Reshaping an antibody interface against a DUF3253 protein

The starting design is an antibody Fv that sits across helices and loops of its target, a DUF3253 domain-containing protein from Acidobacteriaceae. All structures and binding outcomes here are computed, not measured.

Target: MKREESTIRATILHLLKQRGEGKTICPSEVARAIAGDTRSDWEPWMEPIRNVAAGMADEGRLQITQRGHPVNAATAKGPIRLRLP

Starting design: VH: EVQLQESGPSLVKPSQTLSLTCSVTGDSVSEGLFSWIRKFPGNKLEYMGYIMDFGITKYHPSLKSRISITRDTSKNQYYLQLNSVTTEDTATYYCARGNPDYWGQGTSVTVSS VL: DIVLTQSPATLSVTPGDSVSLSCRASQSINNLLHWYQQKSHESPRLLIKYASTRMSGIPSRFSGSGSGTDFTLSINSVETEDFGMYFCQQNYQVILTFGGGTKLEIK

Predicted starting complex, target first:
Amino acid sequence: MKREESTIRATILHLLKQRGEGKTICPSEVARAIAGDTRSDWEPWMEPIRNVAAGMADEGRLQITQRGHPVNAATAKGPIRLRLP
Amino acid sequence: EVQLQESGPSLVKPSQTLSLTCSVTGDSVSEGLFSWIRKFPGNKLEYMGYIMDFGITKYHPSLKSRISITRDTSKNQYYLQLNSVTTEDTATYYCARGNPDYWGQGTSVTVSS
Amino acid sequence: DIVLTQSPATLSVTPGDSVSLSCRASQSINNLLHWYQQKSHESPRLLIKYASTRMSGIPSRFSGSGSGTDFTLSINSVETEDFGMYFCQQNYQVILTFGGGTKLEIK
Repeated sequence: MKREESTIRATILHLLKQRGEGKTICPSEVARAIAGDTRSDWEPWMEPIRNVAAGMADEGRLQITQRGHPVNAATAKGPIRLRLP
Repeated sequence: EVQLQESGPSLVKPSQTLSLTCSVTGDSVSEGLFSWIRKFPGNKLEYMGYIMDFGITKYHPSLKSRISITRDTSKNQYYLQLNSVTTEDTATYYCARGNPDYWGQGTSVTVSS
Repeated sequence: DIVLTQSPATLSVTPGDSVSLSCRASQSINNLLHWYQQKSHESPRLLIKYASTRMSGIPSRFSGSGSGTDFTLSINSVETEDFGMYFCQQNYQVILTFGGGTKLEIK
């Protein structure tokens, strides 16, 4: 939903701003920031976070990386990390 | 539909500060990535930097000492300040959004005595 | 910094010809390369994202291919409206860079 997407975007950008330029975060950090540390609470957020991050990358607002290298989020398989553009 | 329009002086003297305004309609400058790009004589494009959500900025390393990108969300505008200009800064300046997928029409700026 | 080298610098063709424009990156950028068209007295227009994804409203005669360091923009059966400058842009490194451009002009 629009409210969930806005919360995810704000959380991503807040964590990245705190982490600093050039640093990355993973989607589970975002999920835990939203839902707390209990796995059953944060794990359902993983797919929505990945989808929102891909949309942000498509808009130029985020980079998605794998193994330290930027990738196209739409075709990436497996674990990703997030970074400011 | 998102629209961007540059405004500012067309002539600036060396050593002065170049100040440009980008007026944005159809979207909010408080959300998203908004950038300045310039095209030199000879068609070379240079990405100068951006401002995005929460006021996060990033600048081209060669410009870091002279550039500032700011915004005024109440006017839905963002700004370029480039200090200590030389004739090498003569270019067409564009404001842009996103990838960029939205560009202003560009404004020609000449730096000359 | 990632350098993008476009070739040829100028390509002179007759409408109806098919052409290929090259962009070579100084290091692998996976498929994080965009193509722009800039006609005379206009702003750049984004044609292709991520090497091969055509933007909405871009004619199917435009296609992109490549990955890693070598990328191609192909125009099948050039139309008179296609003449102008073409730039590639990398979206891999934090500081975005553009190629030097290829001018597509009428022969």

The prefixes H: and L: mark the binder's heavy and light chains, and target residues have no prefix. Numbering runs sequentially along each chain.

CDR-H2 lays H:Met52, H:Phe54 and H:Ile56 over a patch that includes Leu13, Lys17, Leu84 and Pro85, while H:Leu33 and H:Tyr50 also touch Pro85. Salt bridges join H:Asp53 to Arg61, H:Lys58 to Glu21 and L:Lys49 to Asp58. The light-chain loops cover His69 through Asn72. Each round makes replacements in the parent, the best design so far.

1. Is a variant with lysine in place of H:Asn99 and aspartate in place of L:Asn31 worth making for tighter binding? Likely yes: it is predicted to bind better, and becomes the parent. In CDR-H3, lysine keeps the hydrogen bond to the Asp58 backbone and adds a salt bridge to its acidic side chain. In CDR-L1, aspartate packs and hydrogen-bonds with Asn72, which asparagine only grazed. Either could account for the gain.

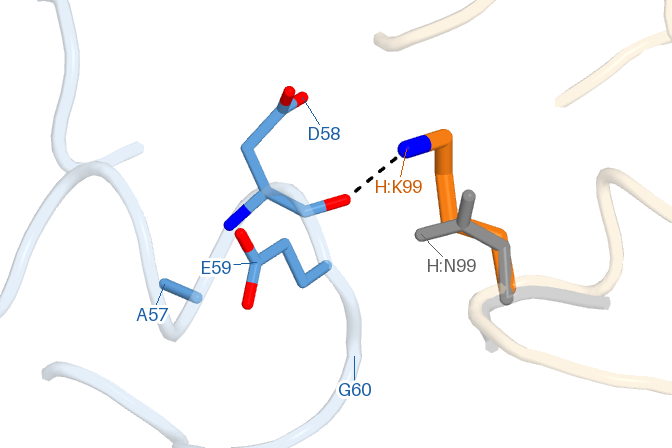
Lysine in place of H:Asn99 near Asp58 and Glu59, with the old side chain gray, the new one orange and the target blue. The close-ups each come from a single predicted structure, whose polar contacts are dashed; some don't hold up in repeat predictions, and the text doesn't count them.

2. Do tyrosine in place of H:Asp53 and lysine in place of L:Tyr92 weaken or strengthen binding? They weaken it greatly in the prediction. The parent's aspartate pairs with Arg61, and its CDR-L3 tyrosine hydrogen-bonds to His69 and rests on Pro70. The variant cannot be placed reliably, so its contacts are unknown, though tyrosine lacks the charge for that salt bridge.

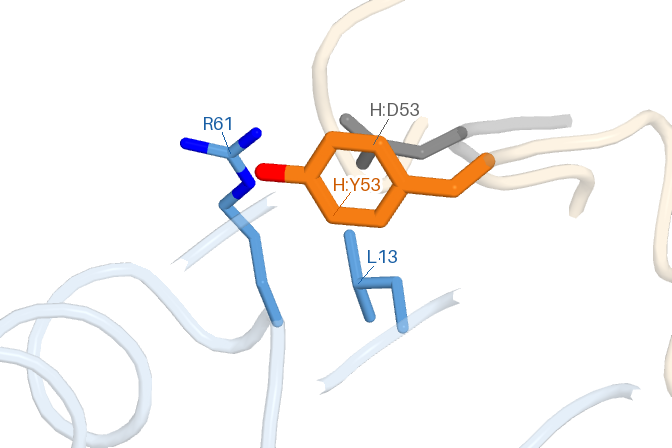
Tyrosine in place of H:Asp53, laid onto the parent's pose beside Leu13 and Arg61.

3. Do glutamate in place of H:Gly32 and methionine in place of H:Asp53 improve affinity? No, predicted affinity drops sharply. The CDR-H1 glycine only brushes Arg61 in the parent, and no dependable pose shows what glutamate does there. Removing the acid at H:53 is the feature shared with round 2, making it a suspect.

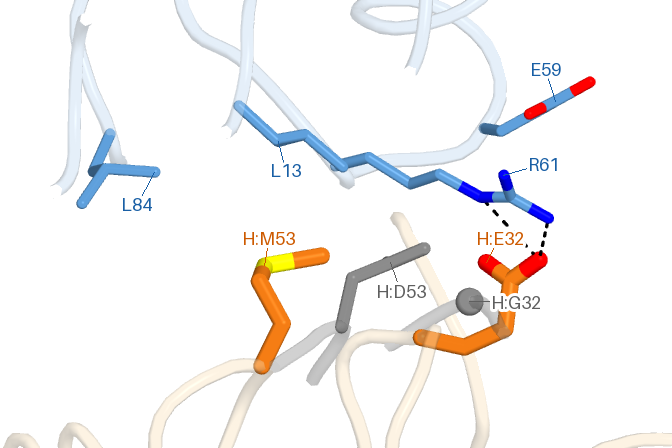
Methionine in place of H:Asp53 and glutamate in place of H:Gly32, with Leu13, Glu59 and Arg61.

4. Do tyrosine in place of H:Leu33 and leucine in place of L:Tyr92 weaken binding? Yes, modelled binding is far weaker. The parent's H:Leu33 lies against Pro85, where a larger ring might not fit, and leucine at L:92 has no hydroxyl to offer His69. The variant's pose is uncertain, so both explanations are tentative.

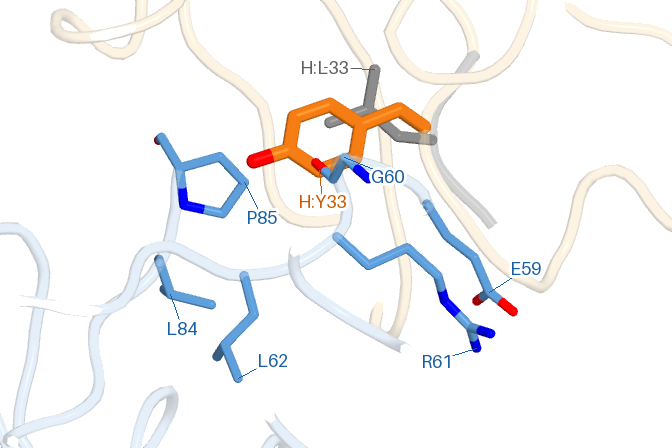
Tyrosine in place of H:Leu33, overlaid on the parent's pose near Gly60, Arg61 and Pro85.

5. Are phenylalanine in place of H:Gly32 and lysine in place of L:Tyr92 worth making for tighter binding? No, the variant is predicted to bind worse. Phenylalanine reaches Glu59, a poor chemical match for a nonpolar ring. Lysine still touches Pro70, but the hydrogen bonds to His69 and Gln63 disappear. The cost could lie at either site.

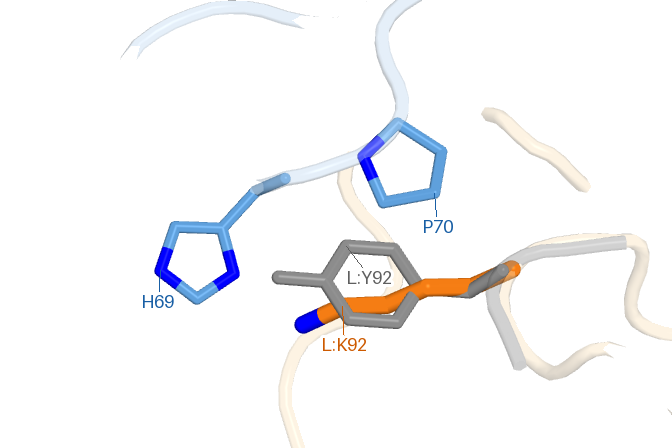
Lysine in place of L:Tyr92 beside His69 and Pro70.

6. Do phenylalanine in place of H:Tyr50 and glutamate in place of H:Asp53 weaken or strengthen binding? They strengthen predicted binding, and both carry forward. Phenylalanine stays against Pro85 without tyrosine's hydrogen bond. Glutamate keeps the Leu13 contact and Arg61 salt bridge, perhaps reaching more comfortably with its extra carbon. Elsewhere, L:Asp31 gains a hydrogen bond to Thr75 and some contacts with Lys17 lapse. The contacts alone do not explain the gain.

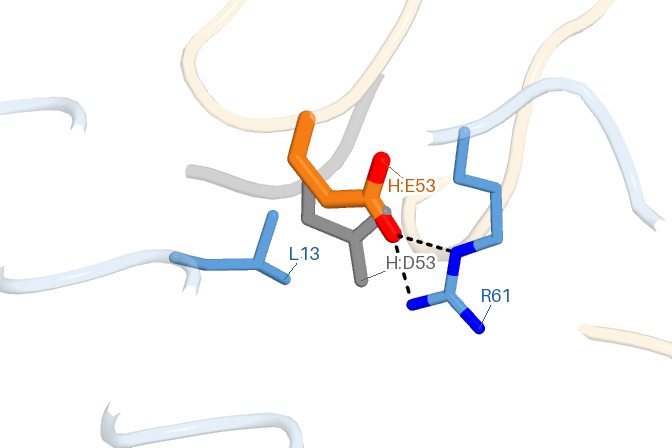
Glutamate in place of H:Asp53 beside Leu13 and Arg61.

7. Does affinity improve with leucine in place of H:Phe54 and arginine in place of L:Val94? Yes, computed affinity improves, making this the parent. Leucine covers Leu13 and Lys17 as phenylalanine did, and its backbone recovers a hydrogen bond to Lys17. H:Ile56 also settles against Lys17 and Leu84, while arginine, like valine, touches Pro85. Better seating of CDR-H2 may help, although the Thr75 bond is lost and neither replacement is tested alone.

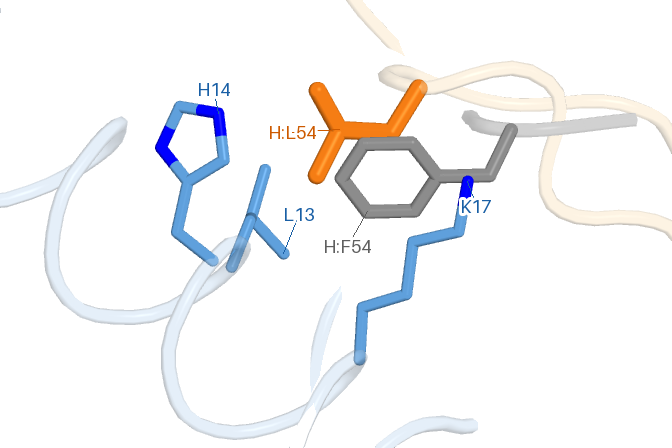
Leucine in place of H:Phe54 with Leu13, His14 and Lys17.

8. Do lysine in place of H:Ile56 and arginine in place of H:Gly98 weaken binding? Yes, they are predicted to. Lysine forms a salt bridge with Glu21, and arginine forms one with Glu59, which glycine hardly reached. However, H:56 leaves Lys17 and H:Leu33 leaves Pro85. New charge pairs may not repay the lost packing and the cost of shedding water.

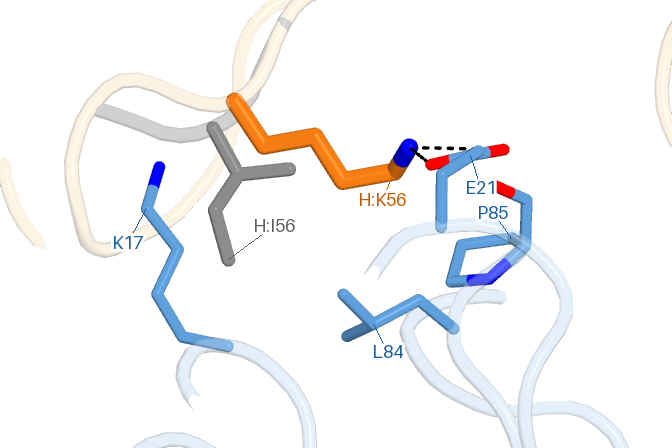
Lysine in place of H:Ile56 among Lys17, Glu21 and Leu84.

9. Is it worth making tyrosine in place of H:Leu54 and methionine in place of L:Arg94 for tighter binding? Probably not; predicted binding is about the same, so the parent stays. Tyrosine keeps Leu13 and Lys17 and adds His14, but loses the backbone hydrogen bond. Methionine holds the Pro85 contact while H:Phe50 loses its own. Both sites seem to accept other side chains with enough carbon surface to pack.

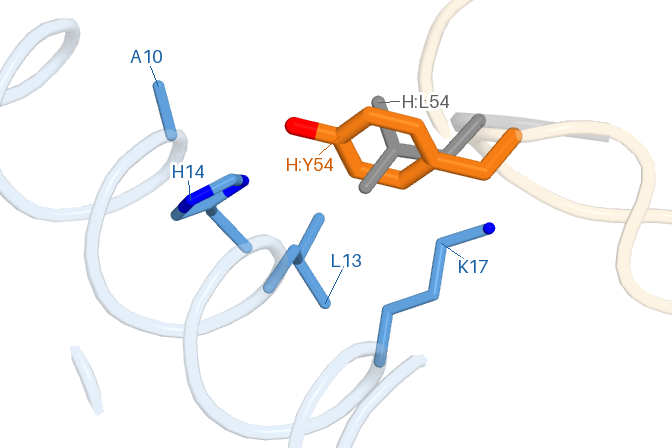
Tyrosine in place of H:Leu54 near Ala10, Leu13, His14 and Lys17.

10. Is binding weaker or stronger with aspartate in place of H:Leu54 and arginine in place of H:Lys99? Much weaker, by prediction. Arginine reproduces lysine's contacts with Asp58. Aspartate keeps Lys17 but loses Leu13, and neighbouring packing against Leu84 and Pro85 thins. A charged group beside the greasy Leu13 is the likelier culprit.

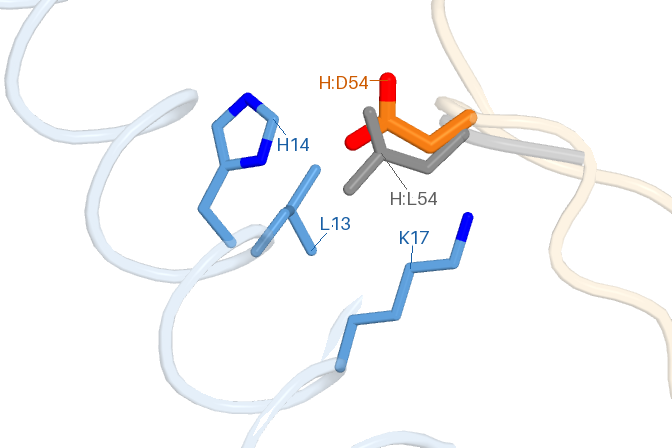
Aspartate in place of H:Leu54 with Leu13, His14 and Lys17.

11. Do serine in place of L:Asn30 and phenylalanine in place of L:Tyr92 improve affinity? No, modelled affinity is steady, and neither is kept. Serine gives up asparagine's hydrogen bond to the Pro70 backbone. Phenylalanine rests on Pro70 without tyrosine's bonds to His69 and Gln63. These bonds appear to add little, so their loss alone is unlikely to explain round 5.

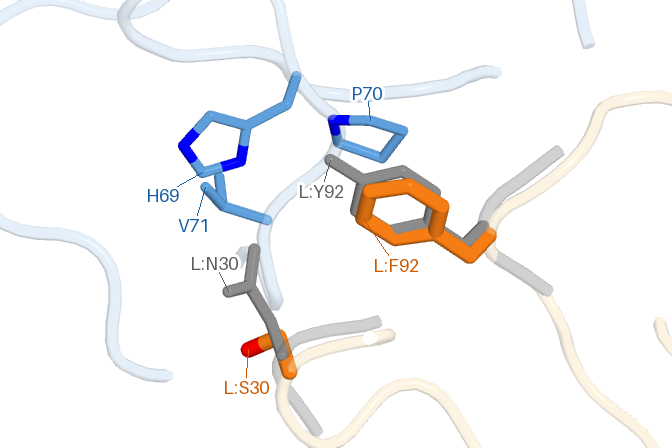
Phenylalanine in place of L:Tyr92 and serine in place of L:Asn30, with His69, Pro70 and Val71.

12. Do glutamine in place of H:Leu54 and arginine in place of H:Lys99 weaken binding? Yes, computed binding falls. Glutamine touches Leu13 and hydrogen-bonds to the Ala10 backbone, but no longer packs against Lys17. Arginine still pairs with Asp58. Only H:54 differs from round 10, so the milder loss suggests that a neutral polar group suits this patch better than an acid. Arginine's share of the loss is unknown.

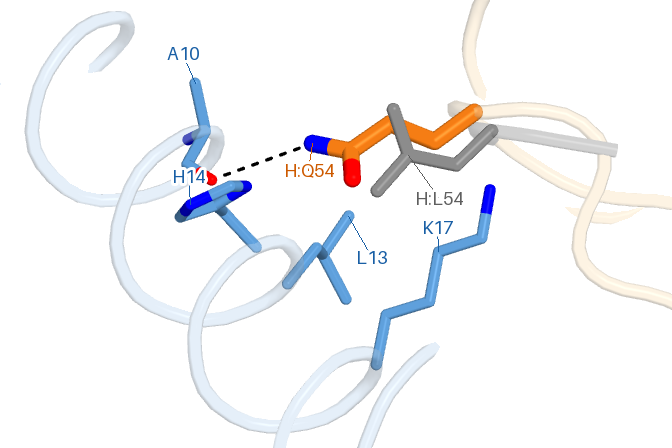
Glutamine in place of H:Leu54 near Ala10, Leu13 and Lys17.

13. Would leucine in place of L:Tyr50 and serine in place of L:Tyr92 be worth synthesizing for tighter binding? Probably not; binding looks unchanged in the model, and the parent stands. Leucine in CDR-L2 scarcely reaches Asn72, where tyrosine packed. Serine keeps the backbone bond to Gln63 but leaves His69 and Pro70. Neither ring seems essential.

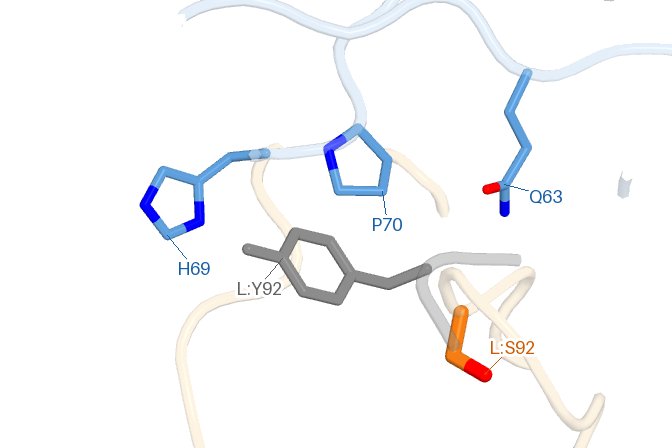
Serine in place of L:Tyr92 with Gln63, His69 and Pro70.

14. Do leucine in place of H:Lys58 and serine in place of L:Leu32 weaken or strengthen binding? They are expected to weaken it severely. The Glu21 salt bridge vanishes, and the small, polar serine only skims Pro70 where leucine covered Pro70, Val71 and Asn72. Nearby light-chain contacts shift too. Losing the charge pair, the nonpolar cover or both could be responsible.

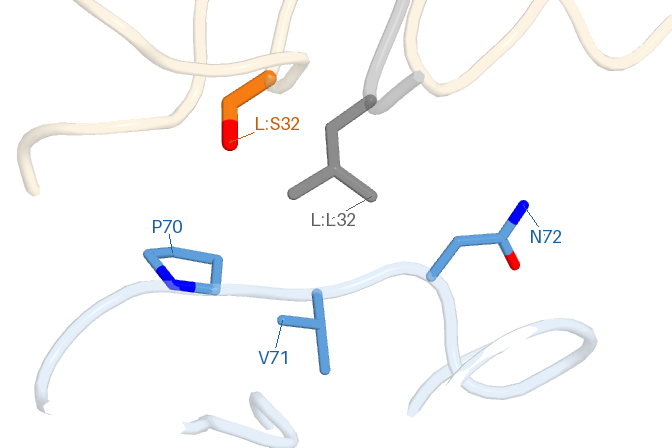
Serine in place of L:Leu32 beside Pro70, Val71 and Asn72.

15. Does affinity improve with valine in place of L:Leu32 and proline in place of L:Tyr92? No, predicted affinity holds level, and the parent is retained. Valine loses Asn72 but still covers Pro70 and Val71, suggesting that this nonpolar contact is the useful part. Proline keeps only the backbone bond to Gln63, while new contacts from L:Asn91 to Gln63 and L:Gln93 to Arg83 may compensate.

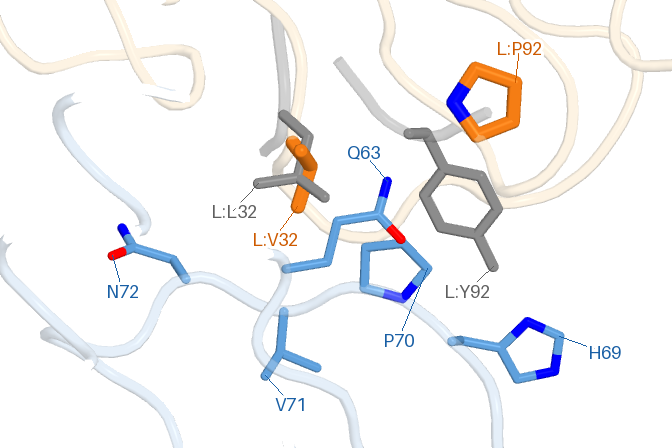
Valine in place of L:Leu32 and proline in place of L:Tyr92, near Gln63 and His69 through Asn72.

16. Do alanine in place of H:Glu53 and proline in place of L:Arg94 weaken binding? Yes, the model says they do. Alanine loses the Arg61 salt bridge and most contact with Leu13, and proline falls away from Pro85. H:Glu31 and H:Leu33 pick up contacts with Arg61, apparently without making up the difference.

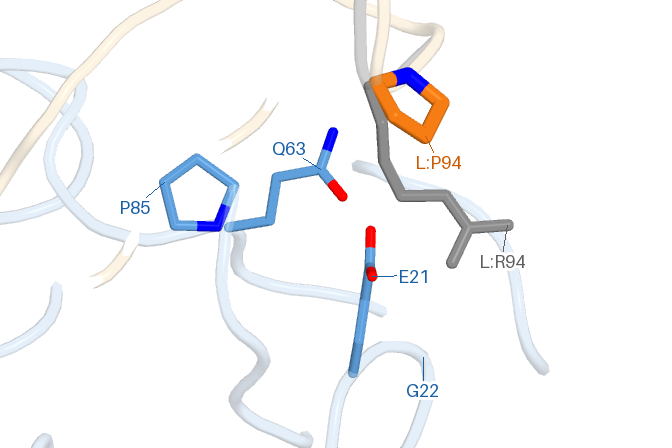
Proline in place of L:Arg94 with Glu21, Gln63 and Pro85.

17. Is a variant with tyrosine in place of H:Glu53 and leucine in place of L:Arg94 worth making for tighter binding? No, it is predicted to bind far worse. No trustworthy pose shows what becomes of the Arg61 and Pro85 contacts. Since valine and methionine are tolerated at L:94, exchanging the acid at H:53 for a bulky neutral ring is the more plausible cause.

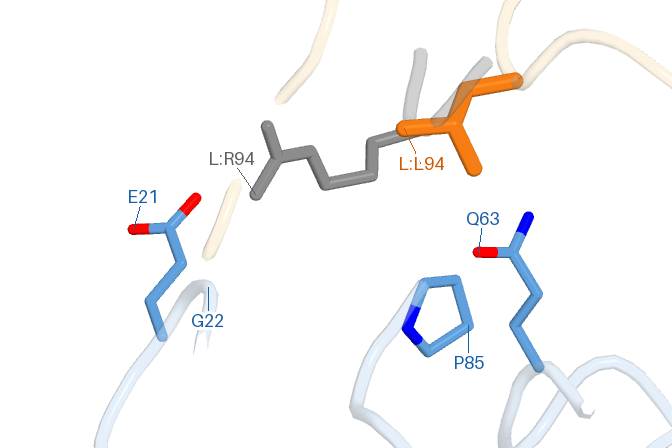
Leucine in place of L:Arg94 near Glu21, Gly22 and Pro85.

18. Do tyrosine in place of H:Gly98 and phenylalanine in place of L:Tyr50 weaken or strengthen binding? Neither; predicted binding is steady, and the parent stays. Tyrosine lies against Glu59 and Arg61, where glycine made little contact, and phenylalanine preserves the packing with Asn72. There seems to be room at H:98, but filling it brings no evident gain in this pairing.

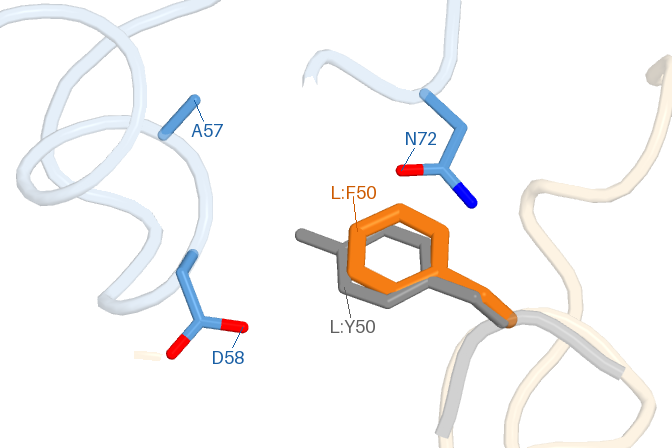
Phenylalanine in place of L:Tyr50 with Ala57, Asp58 and Asn72.

The best design is the one from round 7, predicted to bind far better than the start. It carries H:Lys99 and L:Asp31 from round 1, H:Phe50 and H:Glu53 from round 6, and H:Leu54 and L:Arg94 from round 7.

Final design: VH: EVQLQESGPSLVKPSQTLSLTCSVTGDSVSEGLFSWIRKFPGNKLEYMGFIMELGITKYHPSLKSRISITRDTSKNQYYLQLNSVTTEDTATYYCARGKPDYWGQGTSVTVSS VL: DIVLTQSPATLSVTPGDSVSLSCRASQSINDLLHWYQQKSHESPRLLIKYASTRMSGIPSRFSGSGSGTDFTLSINSVETEDFGMYFCQQNYQRILTFGGGTKLEIK

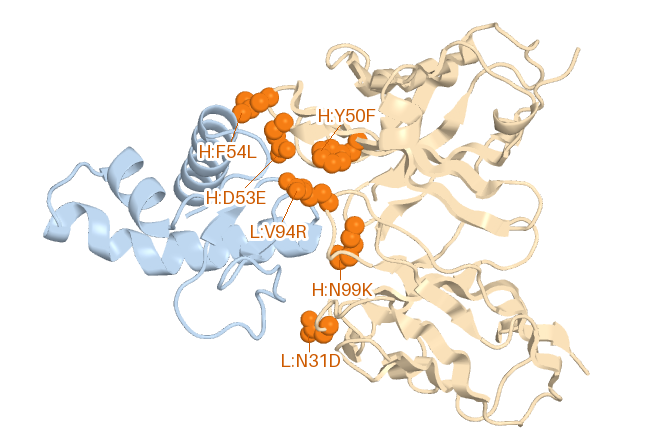
The final complex, with the target pale blue, the binder pale orange and side chains that differ from the start as orange spheres.

Because the replacements come in pairs, what this target wants at any single position is an inference. The predictions most consistently favor an acid at H:53 facing Arg61, with glutamate in the best design. Every variant without that acid fares worse, especially those with tyrosine or methionine. They also favor keeping lysine at H:99 for Asp58, lysine at H:58 for Glu21 and aspartate at L:31 for Asn72.

Alongside those charges, the predictions favor nonpolar packing: leucine or an aromatic ring at H:54 against Leu13 and Lys17, isoleucine at H:56 against Lys17 and Leu84, H:Leu33 and H:Phe50 around Pro85, and leucine or valine at L:32 over Pro70 and Val71. There is more freedom at L:30, L:50, L:92 and L:94, although lysine or leucine at L:92 and proline or leucine at L:94 appear only in poorer variants, as do side chains added at H:Gly32.

The predictions argue against polar or charged replacements at H:54, H:56 and L:32, and against trading existing packing for extra salt bridges.